The target is a polymerase nucleotidyl transferase domain-containing protein from the TACK group of archaea, possibly just one domain of it.

Target sequence: MDEVKLFGSFARGDYAEGSDLDLVVVSRDWEGVNYVERLSLLYKLWDKPLDANFIPLTPEELAERLEASVTLKDASKYWITIYRRDRRREQ

The binder was a nanobody, starting from this sequence: QVQLAESGGGLVQPGGSLRLSCSASGGTSGIVFEGWYRQAPGKQRELVASIPLKPDPYTNYADSVKGRFTISRDNVEKRVYLEMNNLKPEDTAVYYCNALTRTDRYWGQGTQVTVSS

Backbone model:
């Protein structure tokens, strides 16, 4: 998992009781894994009491989606990176 | 538990059109992804079109159907549609509706589409 970006009501600060987290999950490990399998894996791994909605994309797919999706293009103006992999430890 | 039922299949000439419908019943509030798959005789089941419901309902299509097929969803009636235009003999297959919840993946029983003179 390379980066996680939070968007939607929690990132904007206008959430209500019962709101879901909206997360873009960026990883090169998604290469060769179809989209529905990515979702299924993330839901199996998610063990938090708050519900989440996932958009699991490779870095290249994210770049394409930002050009084509009004939702993600808008989200990119305000989303918060809440996780980023530290590449220095891989050396 | 979600139950899915497809309708709208049939026999059509090349260049013709069909509209498939998938109704969902049961625990439908948990659905996060819906899609249409197809399986021709002797081939593996392949994704045709998909629409994640949350948080970005961005539609996706197989290259072989892009520009000819359109997936859409009626949130009030809990139905997913596949509008198929300019049909070709290679589109002949059993078409399956698919849904993913946070816990499970569900399939309909399929509807036959046959494109032939």
């Amino acid at each position: 998992m390379d980066e996680v970006k939070l968007f939607g009501s929690f990132a904007r600060g206008d959430y209500a009781e019962g709101s879901d987290l909206d997360l873009v999950v960026v990883s090169r490990d998604w290469e060769g894994v179809n989209y529905v399998e990515r979702l299924s894996l993330l839901y199996k791994l998610w063990d938090k009491p708050l519900d989440a909605n996932f958009i699991p994309l490779t870095p290249e797919e994210l770049a394409e989606r930002l050009e084509a999706s009004v939702t993600l293009k808008d989200a990119s103006k305000y989303w918060i990176t809440i996780y980023r992999r530290d590449r220095r430890r891989e050396q | 538990q979600v139950q899915l039922a497809e309708s709208g299949g049939g026999l059509v000439q090349p260049g013709g059109s069909l509209r498939l419908s998938c109704s969902a019943s049961g625990g439908t509030s948990g659905i996060v992804f819906e899609g249409w798959y197809r399986q021709a005789p002797g081939k593996q089941r392949e994704l045709v079109a998909s629409i994640p419901l949350k948080p970005d309902p961005y539609t996706n299509y197989a290259d072989s159907v892009k520009g000819r097929f359109t997936i859409s969803r009626d949130n009030v009636e809990k139905r997913v549609y596949l509008e198929m235009n300019n049909l070709k003999p290679e589109d002949t297959a059993v078409y399956y509706c698919n849904a993913l919840t946070r816990t499970d993946r569900y399939w309909g029983q399929g509807t036959q589409v046959t494109v032939s003179s």

The site combined a helical stretch of the target from Tyr35 to Tyr43, strands carrying Asp22 and Ala52 to Ile55, loop residues including Phe7 and Asp20, and a further patch around Arg65 and Thr71. Numbering runs sequentially along each chain, without an antibody scheme. All structures and outcomes here came from comparing predicted complexes, and none was measured. Each trial mutated the nanobody and was judged against the reference, the best design up to that point.

The first trial put aspartate in place of Leu100 and threonine in place of Arg102, both in CDR3, and the calculation disfavored it. Leu100 had rested on the target's Val36 and Leu39, while Arg102 had formed a salt bridge with its Asp20 and hydrogen bonds to its Asn53 and Ala52 backbone. The variant could not be placed reliably, but putting a charge on a hydrophobic patch and removing a polar anchor were both plausible costs.

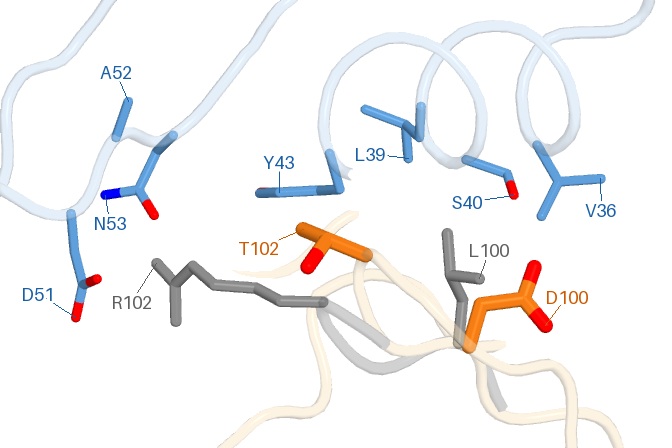
Asp100 and Thr102, laid onto the earlier pose near the target's Val36, Leu39 and Asn53, with old side chains gray, new ones orange and target residues blue. In every panel, a dashed line is a polar contact in that particular model; only those that persist from model to model count as bonds in the text.

With alanine in place of Phe33 in CDR1, the modelled interaction got stronger. The ring had lain against the target's Tyr35, Val36 and Leu39, whereas alanine only grazed Leu39. However, the binder's Leu47 now reached the target's Asn34 and Val36, and its Asn60 reached Tyr35. Removing bulk may have let the framework settle against the helix. This design became the reference.

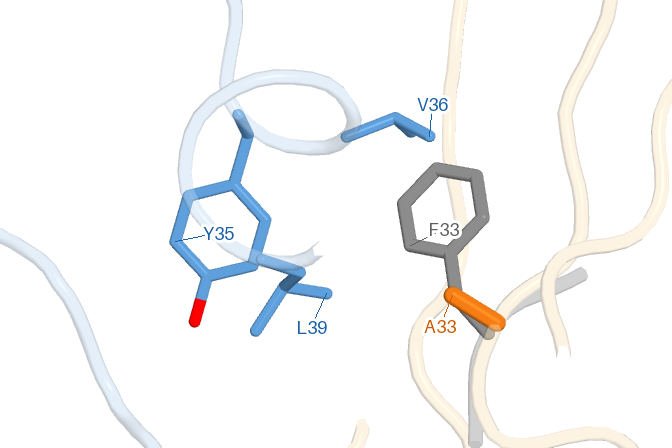
Alanine in place of Phe33, beside the target's Tyr35, Val36 and Leu39.

Arginine in place of Val32 in CDR1, with tyrosine in place of Pro55 in CDR2, was predicted to be harmful. Arg32 kept valine's contact with the target's Tyr43 and added hydrogen bonds and a salt bridge to its Asp51, while Tyr55 hydrogen-bonded to its Asp22. Some packing by the binder's Leu47, Asp56 and Tyr58 disappeared, but the contacts did not clearly explain the result.

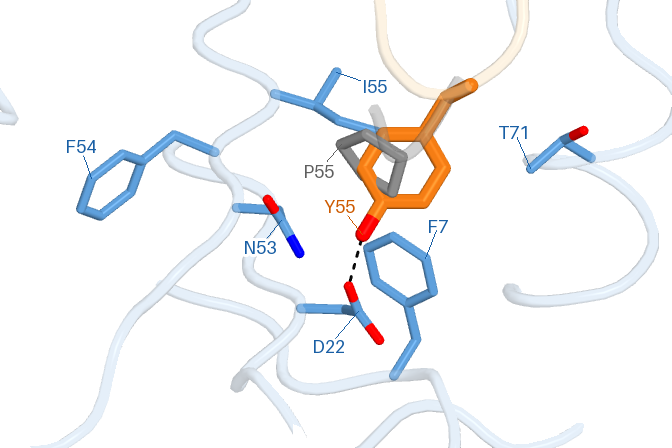
Tyrosine in place of Pro55, with the target's Phe7, Asp22, Asn53, Ile55 and Thr71.

Tyrosine in place of Ser50 in CDR2 and proline in place of Arg105 in CDR3 were together expected to reduce affinity. Tyr50 packed against the target's Tyr35 and Val36, which serine had only brushed. Proline, though, made no lasting contact where arginine had paired with the target's Glu37, and that loss may have outweighed the added packing.

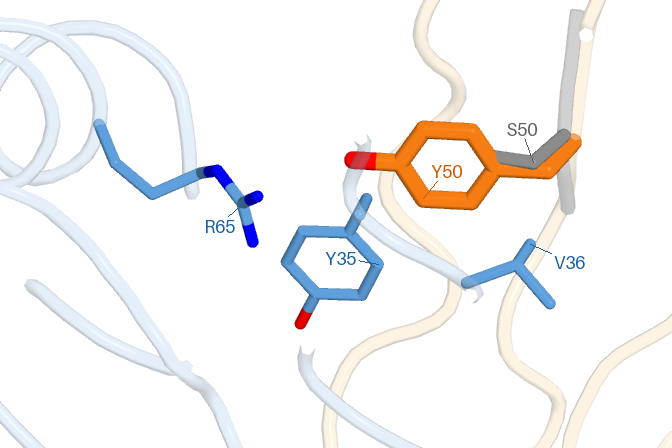
Tyrosine in place of Ser50, near the target's Tyr35, Val36 and Arg65.

The calculation favored tyrosine in place of Lys54 together with phenylalanine in place of Tyr58, both in CDR2. Lysine had touched only the target's Asn53. Tyr54 spread across its Phe7 and Asn53 to Ile55 and hydrogen-bonded to its Asp22, a good use of a ring with a polar tip. Phe58 stayed against the target's Arg65 and exchanged its Ala68 for its Tyr35. Hydrogen bonds also appeared from the binder's Tyr37 and Asp56 to the target's Glu37 and Thr71, respectively. The two mutations could not be credited separately, and both joined the reference.

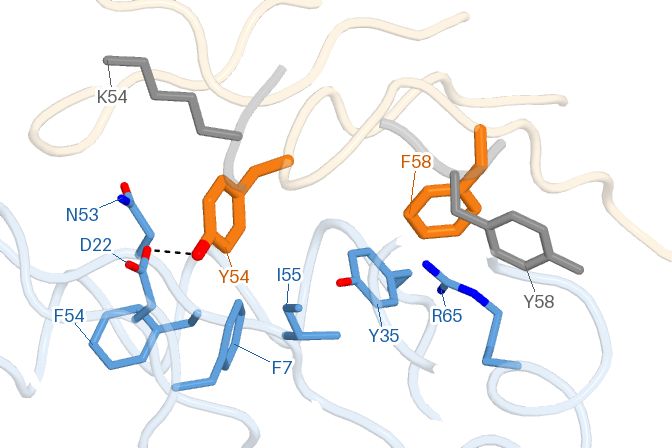
Tyrosine in place of Lys54 and phenylalanine in place of Tyr58, with the target's Phe7, Asp22, Tyr35, Phe54 and Arg65.

With arginine in place of Tyr54 and asparagine in place of Asp56, the modelled interaction got weaker. Arg54 found a salt bridge with the target's Asp20 but gave up most of the ring's packing and its bond to Asp22. Asn56 lost the hydrogen bond to the target's Thr71, perhaps because an amide is a poorer acceptor than a carboxylate.

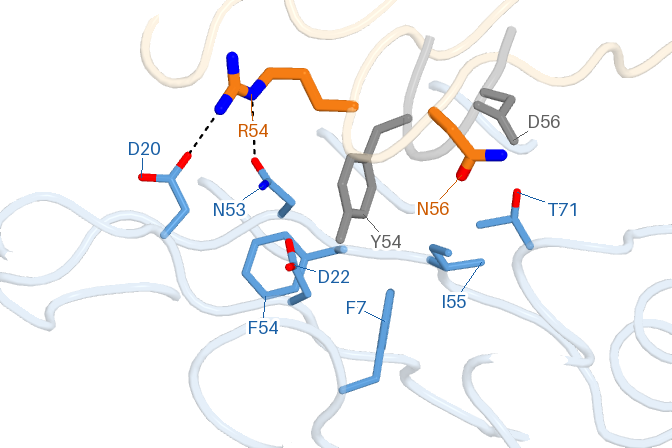
Arginine in place of Tyr54 and asparagine in place of Asp56, with the target's Asp20, Asp22, Asn53 and Thr71.

Leucine in place of Asn98 and lysine in place of Arg105, both in CDR3, were predicted to be advantageous. Leu98 lightly touched the target's Val36, where asparagine had made no stable contact, and Lys105 preserved the salt bridge with its Glu37. The binder's Leu100 lost Val36 but kept Leu39. Such small shifts gave no clear reason for the gain. Both mutations were carried into the reference.

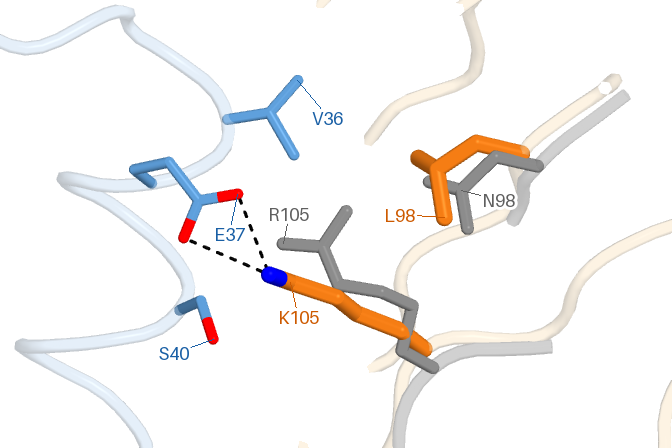
Leucine in place of Asn98 and lysine in place of Arg105, by the target's Val36, Glu37 and Ser40.

Aspartate in place of Tyr54, on its own, was predicted to be damaging. It held no consistent contact, and the neighboring Asp56 lost its bond to the target's Thr71. A short acid could not cover the strand surface as the ring had, and was probably unwelcome near the target's Asp20 and Asp22.

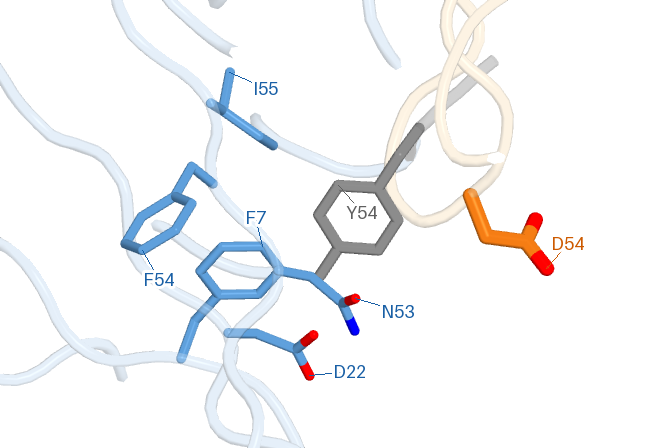
Aspartate in place of Tyr54, facing the target's Phe7, Asp22 and Asn53 to Ile55.

Arginine in place of Tyr54 and asparagine in place of Asp56 were then tried on the newer reference, and were again disfavored by the calculation. This time Arg54 merely lay against the target's Asn53, and Asn56 again scarcely reached its Thr71. The binder's Arg102 also lost its links to the target's Asp20 and Asn53, so the disturbance extended beyond CDR2.

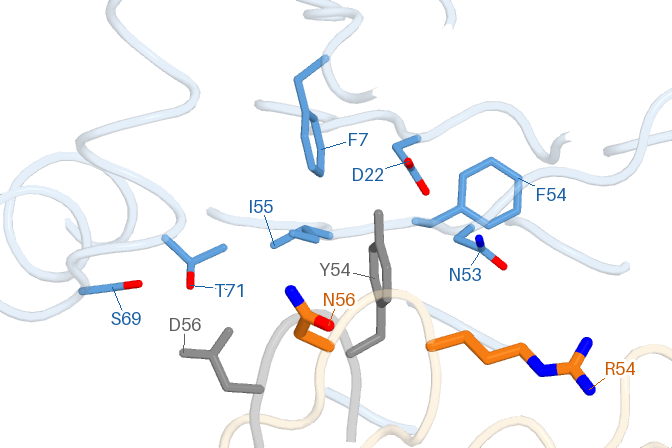
Arginine in place of Tyr54 and asparagine in place of Asp56, near the target's Asp22, Asn53, Ser69 and Thr71.

Phenylalanine in place of Leu100 made the modelled interaction much weaker. Leucine had packed against the target's Leu39, but the ring lay on its Val36 and Ser40 instead. Since both side chains are hydrophobic, this lone mutation suggested that shape mattered here, with branched leucine fitting the helix better than a flat ring.

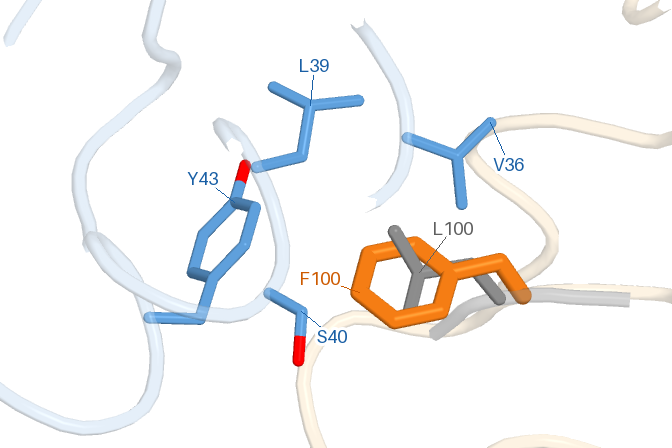
Phenylalanine in place of Leu100, with the target's Val36, Leu39, Ser40 and Tyr43.

A trial combining arginine in place of Pro55 with tyrosine in place of Leu100 was expected to reduce affinity sharply. Proline had rested on the target's Ile55 and Thr71, and leucine on its Leu39. No dependable pose emerged for the variant. The result was consistent with a ring fitting poorly at position 100, although Arg55 could have contributed.

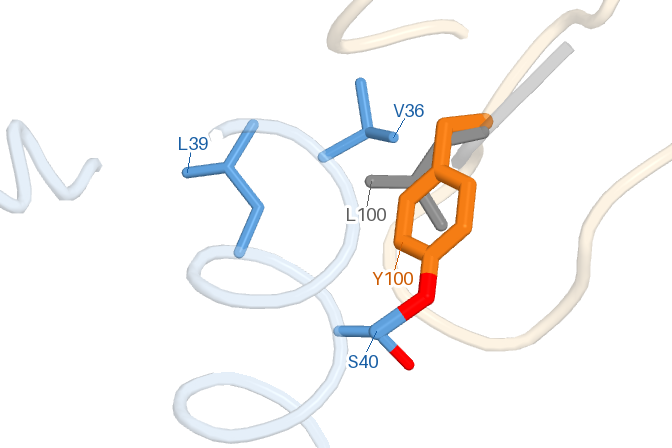
Tyrosine in place of Leu100, beside the target's Val36, Leu39 and Ser40.

Alanine in place of Pro52 in CDR2, with arginine in place of Tyr54, was predicted to be tolerated, with little change either way. Alanine made only glancing contact with the target's Tyr35, on which proline had packed. Arg54 again traded broad coverage for a salt bridge with the target's Asp20. Tyrosine was therefore not indispensable in this combination, though the contacts did not reveal why. The reference stood.

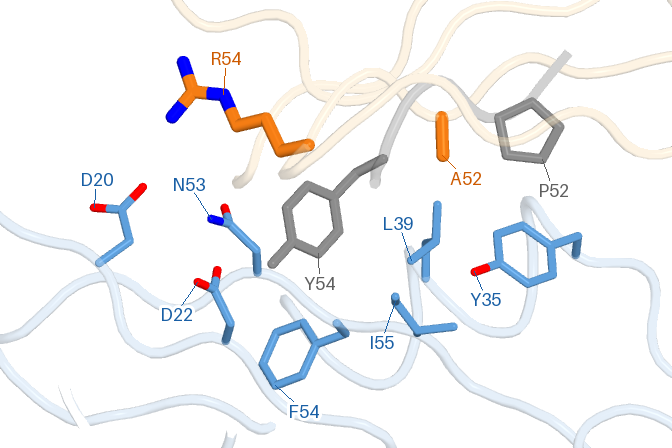
Alanine in place of Pro52 and arginine in place of Tyr54, with the target's Asp20, Tyr35, Leu39 and Asn53.

Tryptophan in place of Ala33 and histidine in place of Tyr54 were strongly disfavored by the calculation. The variant had no trustworthy pose. Tryptophan restored bulk near the target's Leu39, where trimming had helped, and histidine may have been too short to reach its Asp22 as tyrosine had. Either could have been responsible.

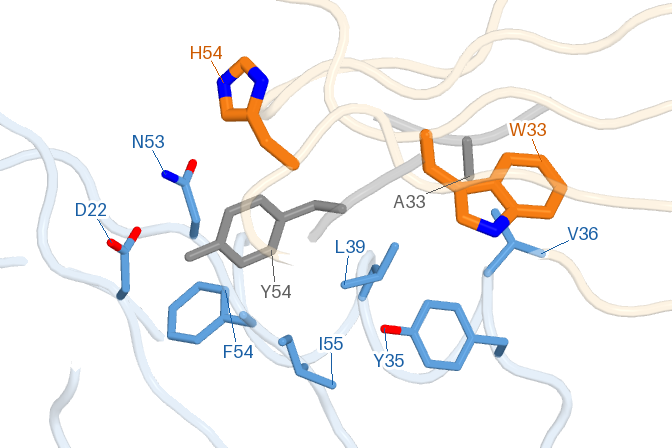
Tryptophan in place of Ala33 and histidine in place of Tyr54, near the target's Asp22, Tyr35, Leu39 and Phe54.

Aspartate in place of Pro52, alongside arginine in place of Lys105, was predicted to be very harmful. Yet Asp52 added a hydrogen bond to the target's Tyr35 and a salt bridge with its Arg65, and Arg105 kept the target's Glu37 while bonding to its Ser40. The binder's Phe58 did lose Tyr35. Stripping water from a carboxylate may have been costly, but the contacts did not account for so large a drop.

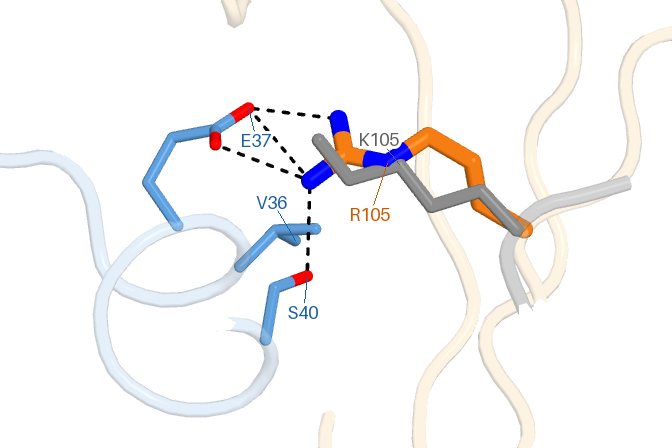
Arginine in place of Lys105, with the target's Val36, Glu37 and Ser40.

The modelled interaction weakened with tyrosine in place of Leu98 and valine in place of Leu100. Tyr98 packed more fully on the target's Val36, but the shorter Val100 only skimmed its Val36 and Ser40. As with phenylalanine at that position, the contact with the target's Leu39 was gone, a likely cost.

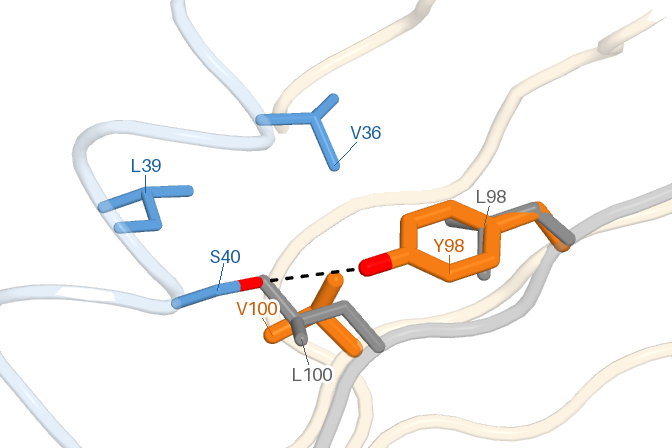
Tyrosine in place of Leu98 and valine in place of Leu100, by the target's Val36, Leu39 and Ser40.

Glycine in place of Pro57 in CDR2 was predicted to be harmless but no improvement, and was not kept. Proline had made no persistent contact, whereas the glycine backbone hydrogen-bonded to the target's Arg65. The binder's Phe58 gained packing, while its Tyr54 and Asp56 lost their hydrogen bonds. A more flexible loop seemed to exchange one set of contacts for another.

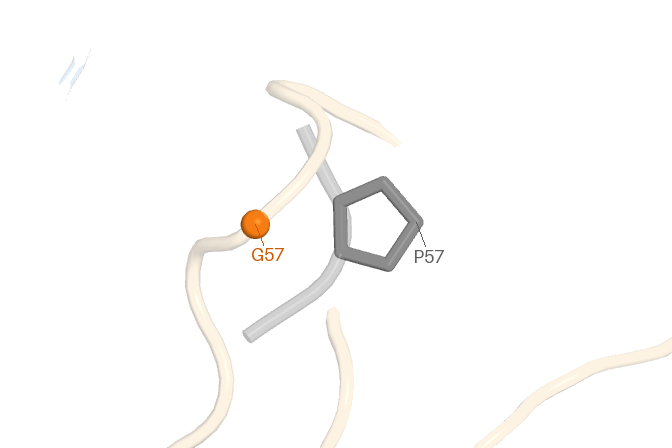
Glycine in place of Pro57, with no target residue close enough to be drawn.

Arginine in place of Tyr54, now with asparagine in place of Lys105, was expected to reduce affinity. Arg54 retained only the target's Asn53, and neutral Asn105 hardly touched its Ser40, leaving its Glu37 without the salt bridge. This echoed the earlier loss of charge at position 105, though that too had come with another mutation.

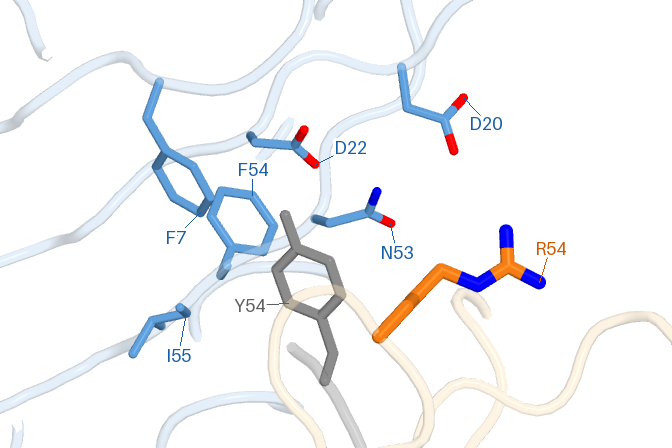
Arginine in place of Tyr54, with the target's Phe7, Asp20, Asp22 and Asn53.

The calculation disfavored lysine in place of Pro55 combined with asparagine in place of Asp56. Lysine gave up proline's packing on the target's Ile55 and Thr71 and only just reached its Asp22. Asn56 touched Thr71 without a hydrogen bond. The binder's Tyr54 also lost the target's Phe7 and Asp22, suggesting that proline might have helped hold the loop in position.

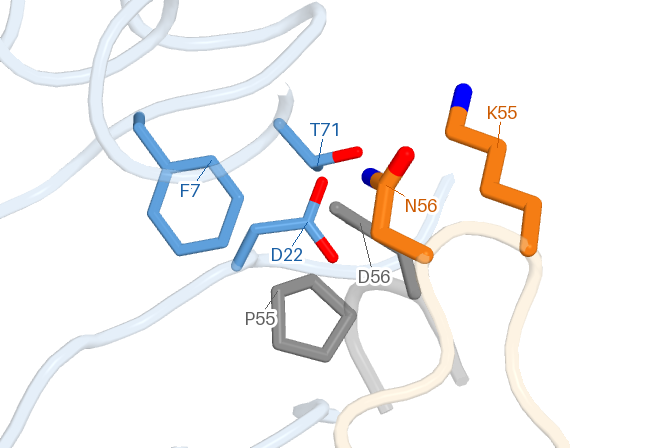
Lysine in place of Pro55 and asparagine in place of Asp56, with the old binder laid onto the new pose near the target's Phe7, Asp22 and Thr71.

Phenylalanine in place of Arg102 was predicted to be damaging. The ring preserved packing on the target's Tyr43 but could not replace the salt bridge with its Asp20 or the hydrogen bonds to its Ala52 backbone and Asn53. Arginine's polar head thus appeared to matter beyond its bulk.

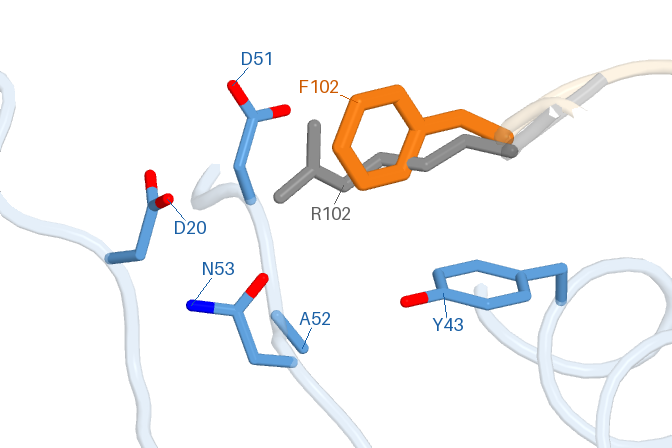
Phenylalanine in place of Arg102, with the target's Asp20, Tyr43, Ala52 and Asn53.

The best design overall came from the seventh trial and carried Ala33, Tyr54, Phe58, Leu98 and Lys105. Its modelled interaction was far stronger than that of the starting nanobody, with moderate confidence in the predicted interface.

Final sequence: QVQLAESGGGLVQPGGSLRLSCSASGGTSGIVAEGWYRQAPGKQRELVASIPLYPDPFTNYADSVKGRFTISRDNVEKRVYLEMNNLKPEDTAVYYCLALTRTDKYWGQGTQVTVSS

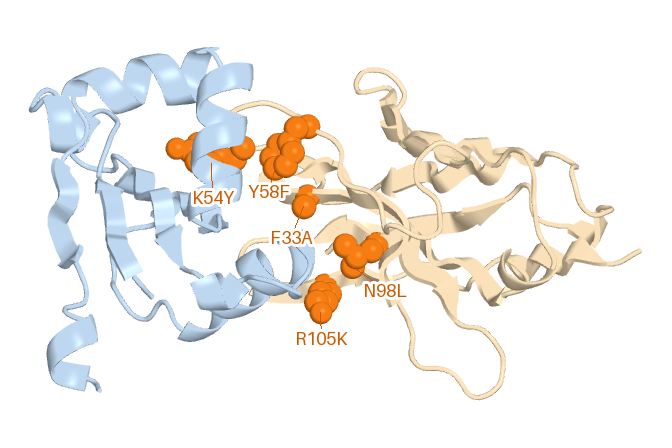
The whole final complex, with the target pale blue, the binder pale orange and side chains that differ from the start as orange spheres.

Against the target's helix, the predictions favored restrained bulk: alanine at binder position 33, leucine at 100 to reach the target's Leu39, and Pro52 and Phe58 against its Tyr35. Across the strands they favored tyrosine at binder position 54, packing broadly and bonding to the target's Asp22, with Pro55 and Asp56 engaging its Thr71. They also favored positive side chains facing the target's acids, with Arg102 at Asp20 and Lys105 at Glu37. Taken alone, a phenylalanine at binder position 33, 100 or 102 and an aspartate at 54 were each disfavored. Replacing Pro55 or Asp56, or removing the charge at 105, also looked best avoided, though these were tested only in combination. Added hydrogen bonds and salt bridges did not in themselves assure better predicted affinity.